Student: What is the target, and where does the nanobody sit on it?

Tutor: It is a bacterial thioredoxin-dependent peroxiredoxin, an enzyme that reduces peroxides. The site spans helices and loops, mixing leucines and methionines with acidic side chains.

Student: Here is the target sequence: MLNQKIREVIAQFRRELPPELSALIEQGAGEISALDISERALGAGAIAPVFSLANQNGQPRTLADYLARGPVVLTFYRGIWCPYCNLQIHEYAQRLDEIRSAGAQLVALSPEKPQAMEIYLANGVDESLLAGAPENVPFDILHDERNAVARAFGLVFTLPESHRRLLSMLKVDVVAANGDDSFAFPDPATYVIAPNGVIAWAFVPNNYRRRAEVEHIIKAVHGLVA

And here is the starting nanobody: QVQLVESGGGLVQAGGSLRLSCAASGFVFRDYFMHWYRQAPGKEREWVAAIGGGGGRAHYADSVKGRFTISRDNAKNTVYLQMNSLKPEDTAVYYCNVKSPKGPLLGEQYWGQGTQVTVSA

Backbone model:
């Protein structure tokens, strides 16, 4: 289960990280949780905002084109520097055939430029954060420039100062990688959008260290009436 | 003990080629990104290329893309830099580097002693 793997990483960090880093992580996690993003984000029953964005290969993609092929699983993630995002994307890639067999297309949105990996490596990122990132992602990752789509879903927050300090200490240059100096990031929400454009199911965690399980996504896709 | 030992530098004419090697020891080599950096006289050290563990995806600075190829042999704990179409501005000491080989976040960096590459006009 994805969230169990995430809990194992959290437990490892608590055991092994210097107390200063552990304190910054937990302070920011509490601050993010207190924003109550789930209360203002779009939920089931809302009409999904439309978009036209480039994928990792520079090809244009629209929500309408995805919906013409069936339900859409739309997931937001913070970046390849986030170990929990990497666990999630890896899990979804490994289980992509299950999602597609249920009739859905999977697409991810991130504020990161396609060149983010090279930017991080050139700037000396702590590469332990990049462990587990899939080498090839077999689904579209759309560049949500300046979080325009995430903002329309009500998912955007400003990274708390504790986590900005954490990223600085780990040499994660999100300003360069995102092309945006606002420190805005999406809640790592996942949506199932019906072919008619209505959100059928939403997972919007206040705890950014929780992610939608594939089993729940598939159940939501199967619950749709064609 | 983490150790990195570069070799293969030398003097070459512009347009020529060199192959650098870095022998690594003291950590589980296949688990980590390996890097090449370079430092020209009077300049700051700059990143050149990196290669991931496992499947070994390669990444390059814009200034060397298409001319340099990074590779690794996990059985020999060795990373290579094949440098083609060399230019005088490639003249530098080239360093092998690994980050955080012994621990979680904020681990130490380790550097080799460097190998000199000189490209004559």
């Amino acid at each position: 289960m994805l969230n169990q793997k995430i809990r194992e990483v959290i437990a490892q960090f608590r055991r092994e990280l210097p107390p200063e880093l552990s304190a910054l992580i937990e302070q920011g996690a509490g601050e993010i949780s207190a924003l109550d993003i789930s209360e203002r984000a779009l939920g089931a029953g809302a009409i999904a905002p439309v978009f036209s964005l480039a994928n990792q290969n520079g090809q244009p993609r629209t929500l309408a084109d995805y919906l013409a092929r069936g339900p859409v699983v739309l997931t937001f993630y913070r970046g390849i520097w986030c170990p929990y995002c990497n666990l999630q994307i890896h899990e979804y890639a490994q289980r992509l055939d299950e999602i597609r067999s249920a009739g859905a297309q999977l697409v991810a949105l991130s504020p990161e430029k396609p060149q983010a990996m090279e930017i991080y490596l050139a700037n000396g990122v702590d590469e332990s954060l990049l462990a587990g990132a899939p080498e090839n992602v077999p689904f579209d990752i759309l560049h949500d420039e300046r979080n325009a789509v995430a903002r329309a879903f009500g998912l955007v927050f400003t990274l708390p100062e504790s986590h900005r300090r954490l990223l600085s200490m780990l040499k994660v240059d999100v300003v360069a990688a995102n092309g945006d100096d606002s420190f805005a990031f999406p809640d790592p929400a996942t949506y199932v959008i019906a072919p008619n454009g209505v959100i059928a199911w939403a997972f919007v965690p206040n705890n950014y260290r929780r992610r939608a399980e594939v089993e729940h996504i598939i159940k939501a896709v199967h619950g749709l009436v064609a | 003990q983490v150790q990195l030992v570069e070799s293969g530098g030398g003097l070459v004419q512009a347009g020529g080629s060199l192959r650098l090697s870095c022998a690594a020891s003291g950590f589980v080599f296949r688990d980590y990104f390996m890097h090449w950096y370079r430092q020209a006289p009077g300049k700051e050290r700059e990143w050149v290329a990196a290669i991931g563990g496992g499947g070994g995806r390669a990444h390059y600075a814009d200034s060397v893309k298409g001319r340099f190829t990074i590779s690794r042999d996990n059985a020999k704990n060795t990373v290579y830099l094949q440098m083609n179409s060399l230019k005088p501005e490639d003249t530098a000491v080239y360093y092998c580097n690994v980050k955080s080989p012994k621990g979680p976040l904020l681990g130490e960096q380790y550097w080799g002693q460097g190998t000199q590459v000189t490209v004559s006009a």

Tutor: Numbering runs sequentially along each chain, not by an antibody scheme. All structures and binding effects here are computed and would need testing in the laboratory. Each variant is compared with the reference, the best design so far.

Student: What does changing the binder's leucine 105 to proline do, in CDR3?

Tutor: Predicted binding is about the same. Leucine lies against the target's Leu17, Asp126, Leu129 and Leu170, whereas proline reaches only Leu17 and Ser128. That broader packing seems dispensable in this design.

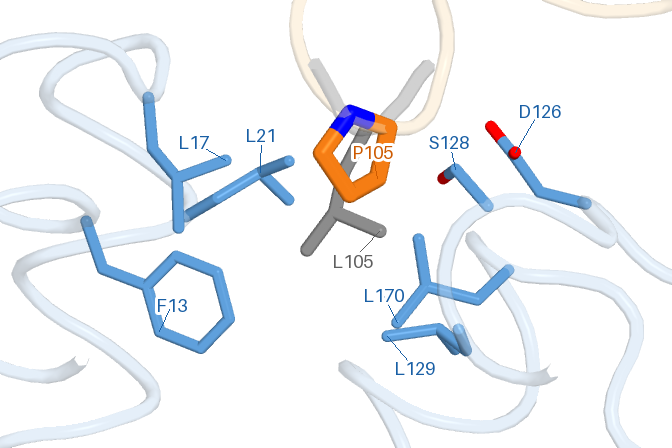
Leucine 105 to proline near the target's Leu17 and Ser128, with the old side chain gray, the new one orange and target residues blue. Throughout, dashed lines are the polar contacts of just the one model drawn; some don't hold up in repeat predictions, and the text doesn't count them.

Student: And leucine 105 to glycine?

Tutor: Again, no real change is expected. The side-chain packing disappears, but Gly105 makes a backbone hydrogen bond to the target's Asp126 as the binder's Leu106 loses its own, which may compensate.

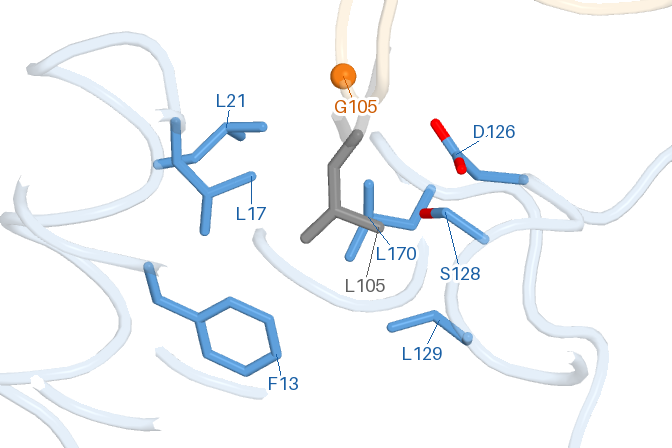
Leucine 105 to glycine near the target's Leu17, Asp126 and Leu129.

Student: What about phenylalanine 33 to leucine, alanine 50 to threonine, arginine 57 to phenylalanine and lysine 99 to leucine, spanning all three CDRs?

Tutor: That is a large predicted loss, with no reliable placement on the target. In the reference, Phe33 covers the target's Leu121, Glu127 and Leu130, Ala50 grazes Leu121, Arg57 hydrogen-bonds to the Glu135 backbone, and Lys99 touches Gly124. No single mutation can be blamed.

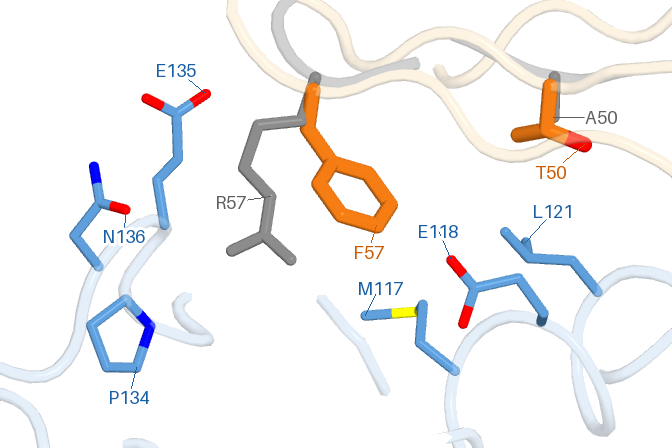
Arginine 57 to phenylalanine and alanine 50 to threonine, overlaid on the reference pose near the target's Leu121 and Glu135.

Student: Suppose we combine alanine 50 to isoleucine, arginine 57 to serine, proline 104 to asparagine and leucine 105 to isoleucine?

Tutor: This variant is predicted to bind far worse, and its position is uncertain too. Pro104 and Leu105 normally meet the target's Leu17. Both four-mutation variants enlarge Ala50 and remove Arg57, but neither isolates a cause.

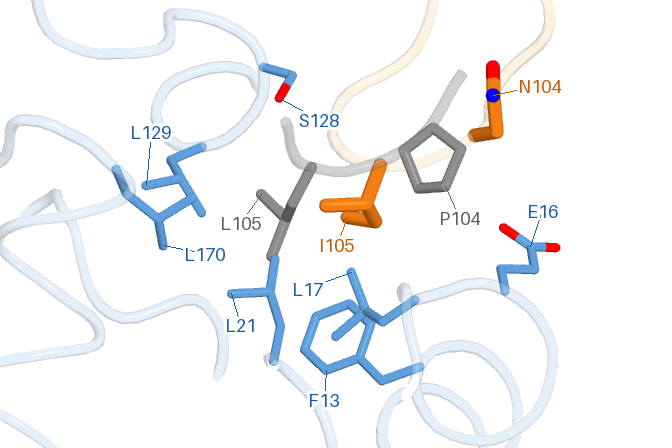
Leucine 105 to isoleucine and proline 104 to asparagine near the target's Leu17 and Leu129.

Student: How about leucine 105 to valine alone?

Tutor: The prediction is essentially level. The shorter valine makes no lasting contact, and the binder's Leu106 lets go of the target's Asp126 and Met169. The contacts don't explain why this costs so little.

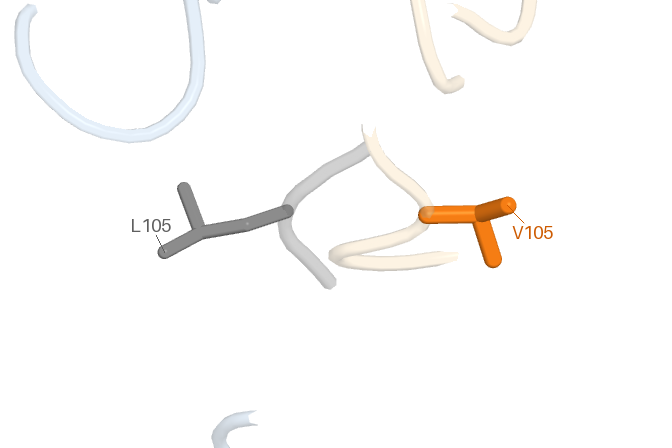
Leucine 105 to valine, with the old binder overlaid on the new pose and no target residue near enough to draw.

Student: What happens with glycine 52 to arginine, in CDR2, plus proline 104 to asparagine?

Tutor: The pair brings a large predicted gain and becomes the reference. Glycine has no stable contact, but Arg52 hydrogen-bonds to the backbone of the target's Leu130, Ala131 and Ala133 and forms a salt bridge with Glu135. Asn104 gives up packing on Leu17 and only brushes Asp126 and Ser128. Arginine's several hydrogen-bond donors suit a loop's carbonyls, making it the likelier contributor, though the mutations come together.

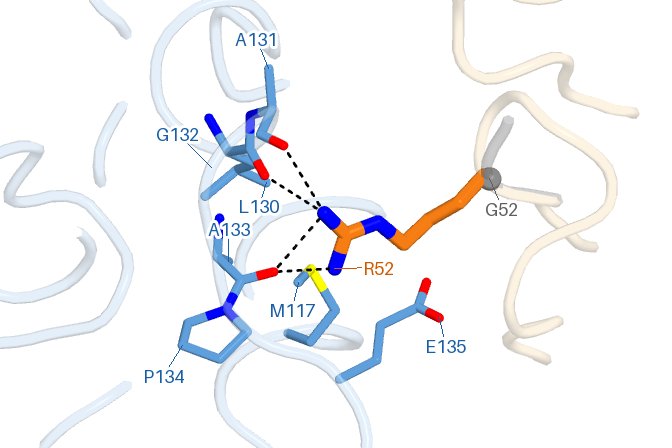
Glycine 52 to arginine beside the target's Leu130, Ala131, Ala133 and Glu135.

Student: From there, what of leucine 106 to phenylalanine, in CDR3?

Tutor: It is expected to make little difference. The ring loses the target's Met169 but keeps Leu21, Leu170 and the backbone hydrogen bond to Asp126. Either hydrophobic side chain seems adequate.

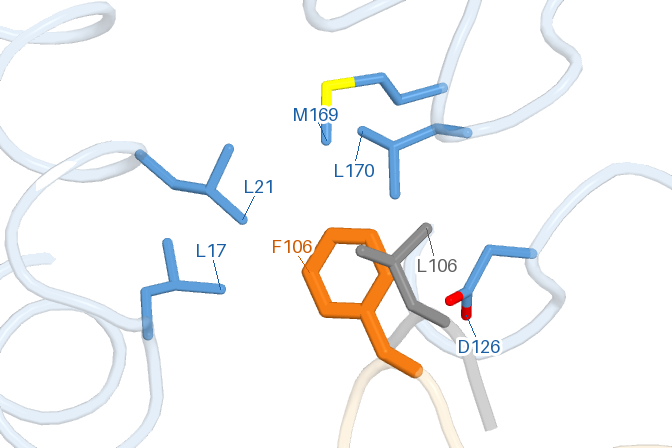
Leucine 106 to phenylalanine near the target's Leu21, Met169 and Leu170.

Student: And leucine 105 to glycine in this reference?

Tutor: Here it is expected to hurt. Leu105 now nestles against the target's Leu17, Leu21, Ser128, Leu129 and Leu170, while glycine holds nothing. The binder's Leu106 again loses its bond to Asp126, this time with no replacement from Gly105. A mutation's cost evidently depends on its surroundings.

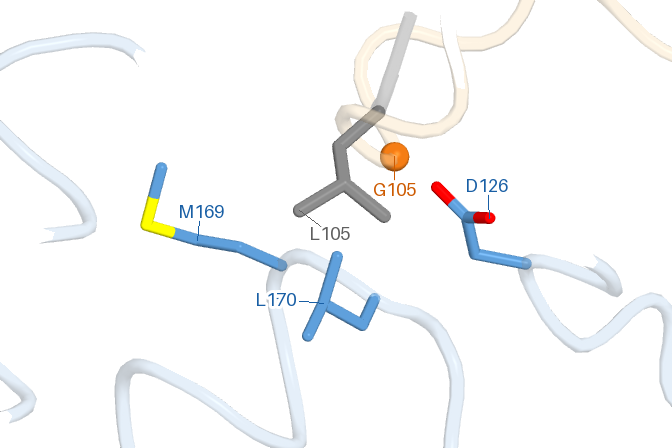
Leucine 105 to glycine, with the old binder overlaid on the new pose, near the target's Asp126, Met169 and Leu170.

Student: What does phenylalanine 33 to tryptophan do, in CDR1?

Tutor: It is predicted to bind better and is carried forward. The larger ring keeps the target's Leu121 and Glu127 and adds Met117, plausibly covering more nonpolar surface. The binder's Ser100 also gains a hydrogen bond to the target's Asp126, although Arg52 loses its salt bridge and its bonds to Leu130 and Ala131.

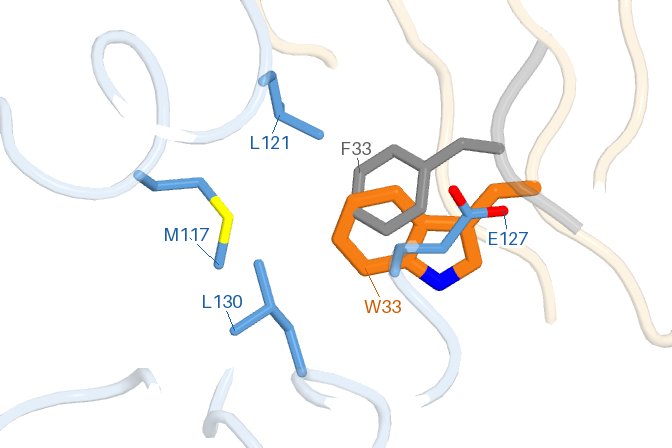
Phenylalanine 33 to tryptophan near the target's Met117, Leu121 and Glu127.

Student: Next, arginine 57 to tyrosine, in CDR2?

Tutor: Predicted binding holds steady, so Arg57 stays. Tyrosine still rests on the target's Glu135 but lacks the hydrogen bond to its backbone. The binder's Arg52 recovers its salt bridge while Ser100 loses its bond, perhaps an even trade.

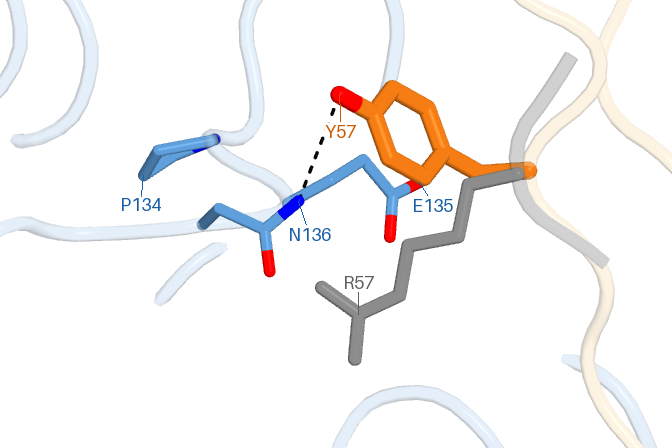
Arginine 57 to tyrosine beside the target's Glu135.

Student: And histidine 35 to tyrosine, in CDR1?

Tutor: That gives a predicted loss. Both rings touch the target's Glu127, but only histidine hydrogen-bonds to it. The longer tyrosine probably cannot position its hydroxyl for that carboxylate.

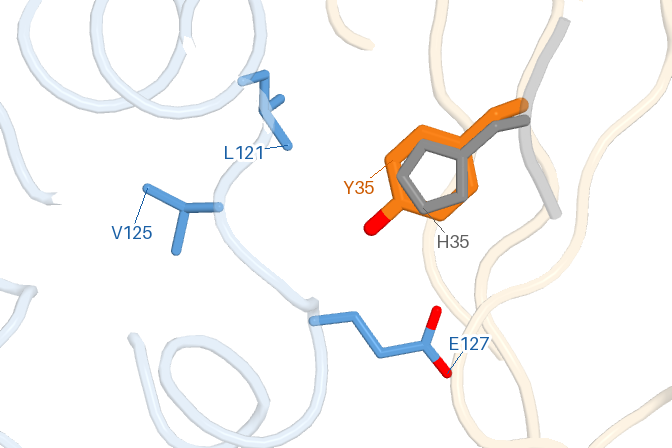
Histidine 35 to tyrosine near the target's Leu121 and Glu127.

Student: What about arginine 52 to serine with leucine 106 to arginine?

Tutor: Together they are expected to hurt badly. Serine loses Arg52's hold on the target's Ala133 and Glu135. Arg106 merely skims Asp126, where leucine packs against Leu17, Asp126 and Leu170 and bonds through its backbone to Ser128. Shortening one side chain or putting charge beside leucines could each be responsible.

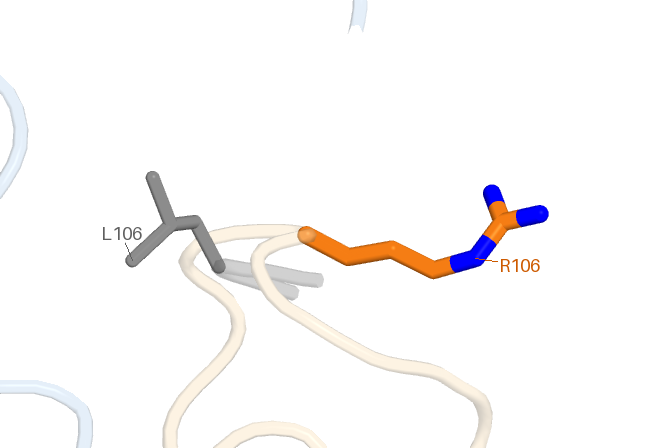
Leucine 106 to arginine, with the old binder overlaid on the new pose and no target residue close enough to show.

Student: Consider arginine 57 to tyrosine, glycine 103 to lysine, asparagine 104 to lysine and leucine 105 to phenylalanine.

Tutor: This set is expected to help, and it becomes the reference. Lys104 forms a salt bridge with the target's Glu16, which asparagine only grazes. Phe105 trades leucine's contacts with Gln12 and Phe13 for Pro18, Ser128 and Leu129, keeps Leu17, and adds a backbone hydrogen bond to Ser128. Lys103 makes no steady contact, Tyr57 leans on Glu135, and Arg52 regains its fuller network. The tyrosine is neutral alone, which points toward CDR3 without singling out a mutation.

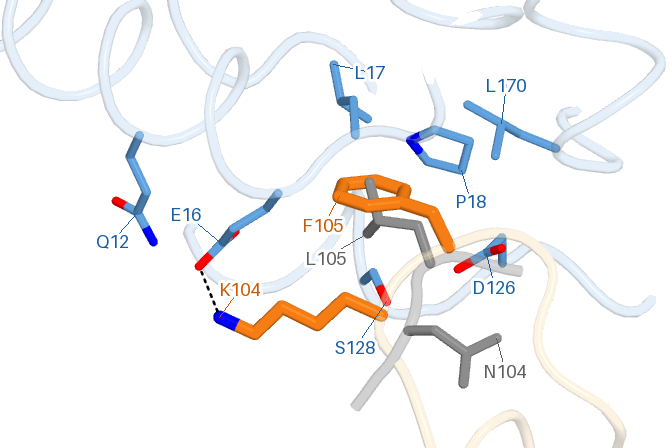
Leucine 105 to phenylalanine and asparagine 104 to lysine, with the old binder overlaid on the new pose, near the target's Glu16, Leu17 and Ser128.

Student: How about tryptophan 33 to tyrosine, arginine 52 to phenylalanine, lysine 99 to arginine and phenylalanine 105 to tyrosine?

Tutor: Binding is predicted to be far worse, with no dependable pose. All four original residues touch the target. Phenylalanine cannot supply Arg52's charge or side-chain hydrogen bonds, but the other mutations may matter too.

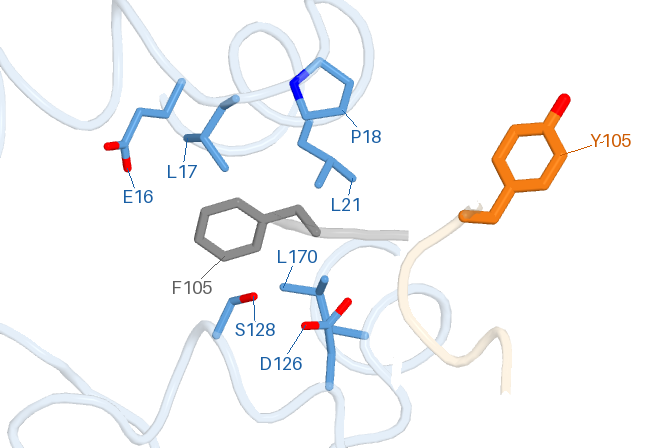
Phenylalanine 105 to tyrosine, overlaid on the reference pose near the target's Leu17, Pro18 and Ser128.

Student: And arginine 52 to aspartate by itself?

Tutor: The predicted loss is large, and the binder finds no convincing placement. A short, negative side chain presumably cannot bond to the loop's carbonyls and would repel the target's Glu135. This variant isolates position 52 as important.

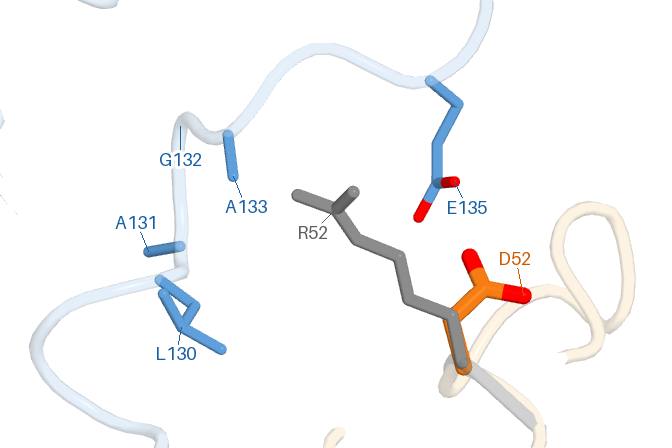
Arginine 52 to aspartate, overlaid on the reference pose near the target's Leu130, Ala133 and Glu135.

Student: What does lysine 104 to arginine do?

Tutor: Expected binding is about unchanged, so lysine stays. Arginine loses the packing against the target's Glu16 but preserves the salt bridge, suggesting either positive residue serves.

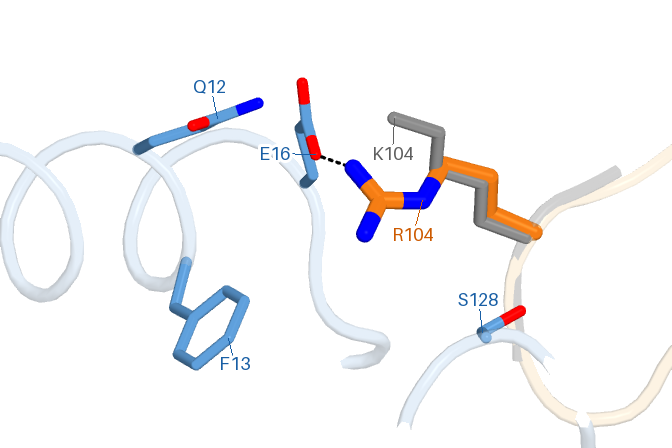
Lysine 104 to arginine beside the target's Glu16.

Student: What about histidine 59 to methionine, in CDR2, with lysine 104 to asparagine?

Tutor: The pair is predicted to bind much worse. His59 packs against the target's Met117, Glu118 and Leu121 and hydrogen-bonds to Glu118 and Glu135, while methionine keeps only packing on Glu118. Asn104 loses the Glu16 salt bridge. The pose shifts, and the binder's framework Trp47 leaves the target's Glu118 and Leu121. Either mutation could contribute.

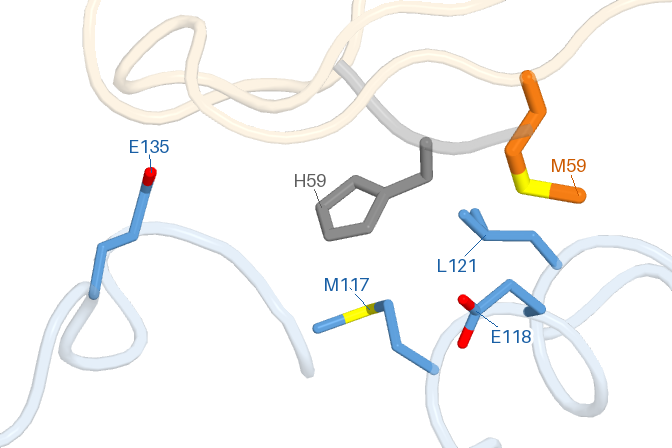
Histidine 59 to methionine near the target's Met117, Glu118, Leu121 and Glu135.

Student: Which design is best overall?

Tutor: The one carrying Trp33, Arg52, Tyr57, Lys103, Lys104 and Phe105, which has a confidently modelled interface and is predicted to bind far better than the start.

Its sequence is: QVQLVESGGGLVQAGGSLRLSCAASGFVFRDYWMHWYRQAPGKEREWVAAIRGGGGYAHYADSVKGRFTISRDNAKNTVYLQMNSLKPEDTAVYYCNVKSPKKKFLGEQYWGQGTQVTVSA

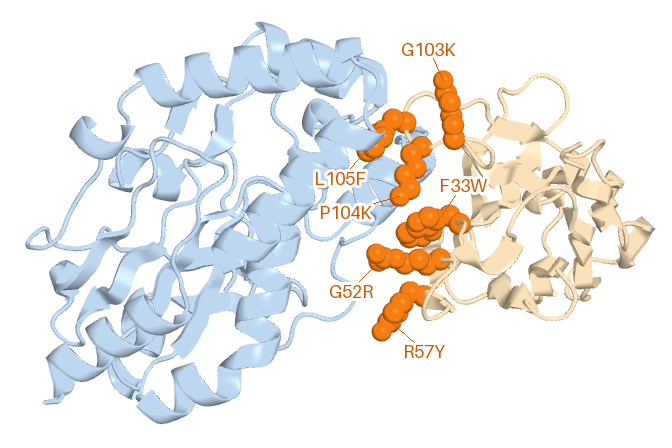
The final complex, with the target pale blue, the binder pale orange and side chains differing from the start as orange spheres.

Student: So what does this target want from a binder?

Tutor: The predictions favor hydrophobic packing flanked by partners for its glutamates. The binder's Trp33 and Trp47 cover the target's Leu121 region, while hydrophobic residues at binder positions 105 and 106 meet Leu17, Pro18 and Leu21. Arg52 grips the target's loop from Leu130 to Glu135, His35 bonds to Glu127, His59 to Glu118, and lysine or arginine at 104 pairs with Glu16. Position 57 accepts arginine or tyrosine. The predictions argue against aspartate at 52, tyrosine at 35 and, once Arg52 is present, glycine at 105. They also disfavor combinations that remove Arg52 or His59, enlarge Ala50 or put charge at 106, though those mutations are not separated from their companions.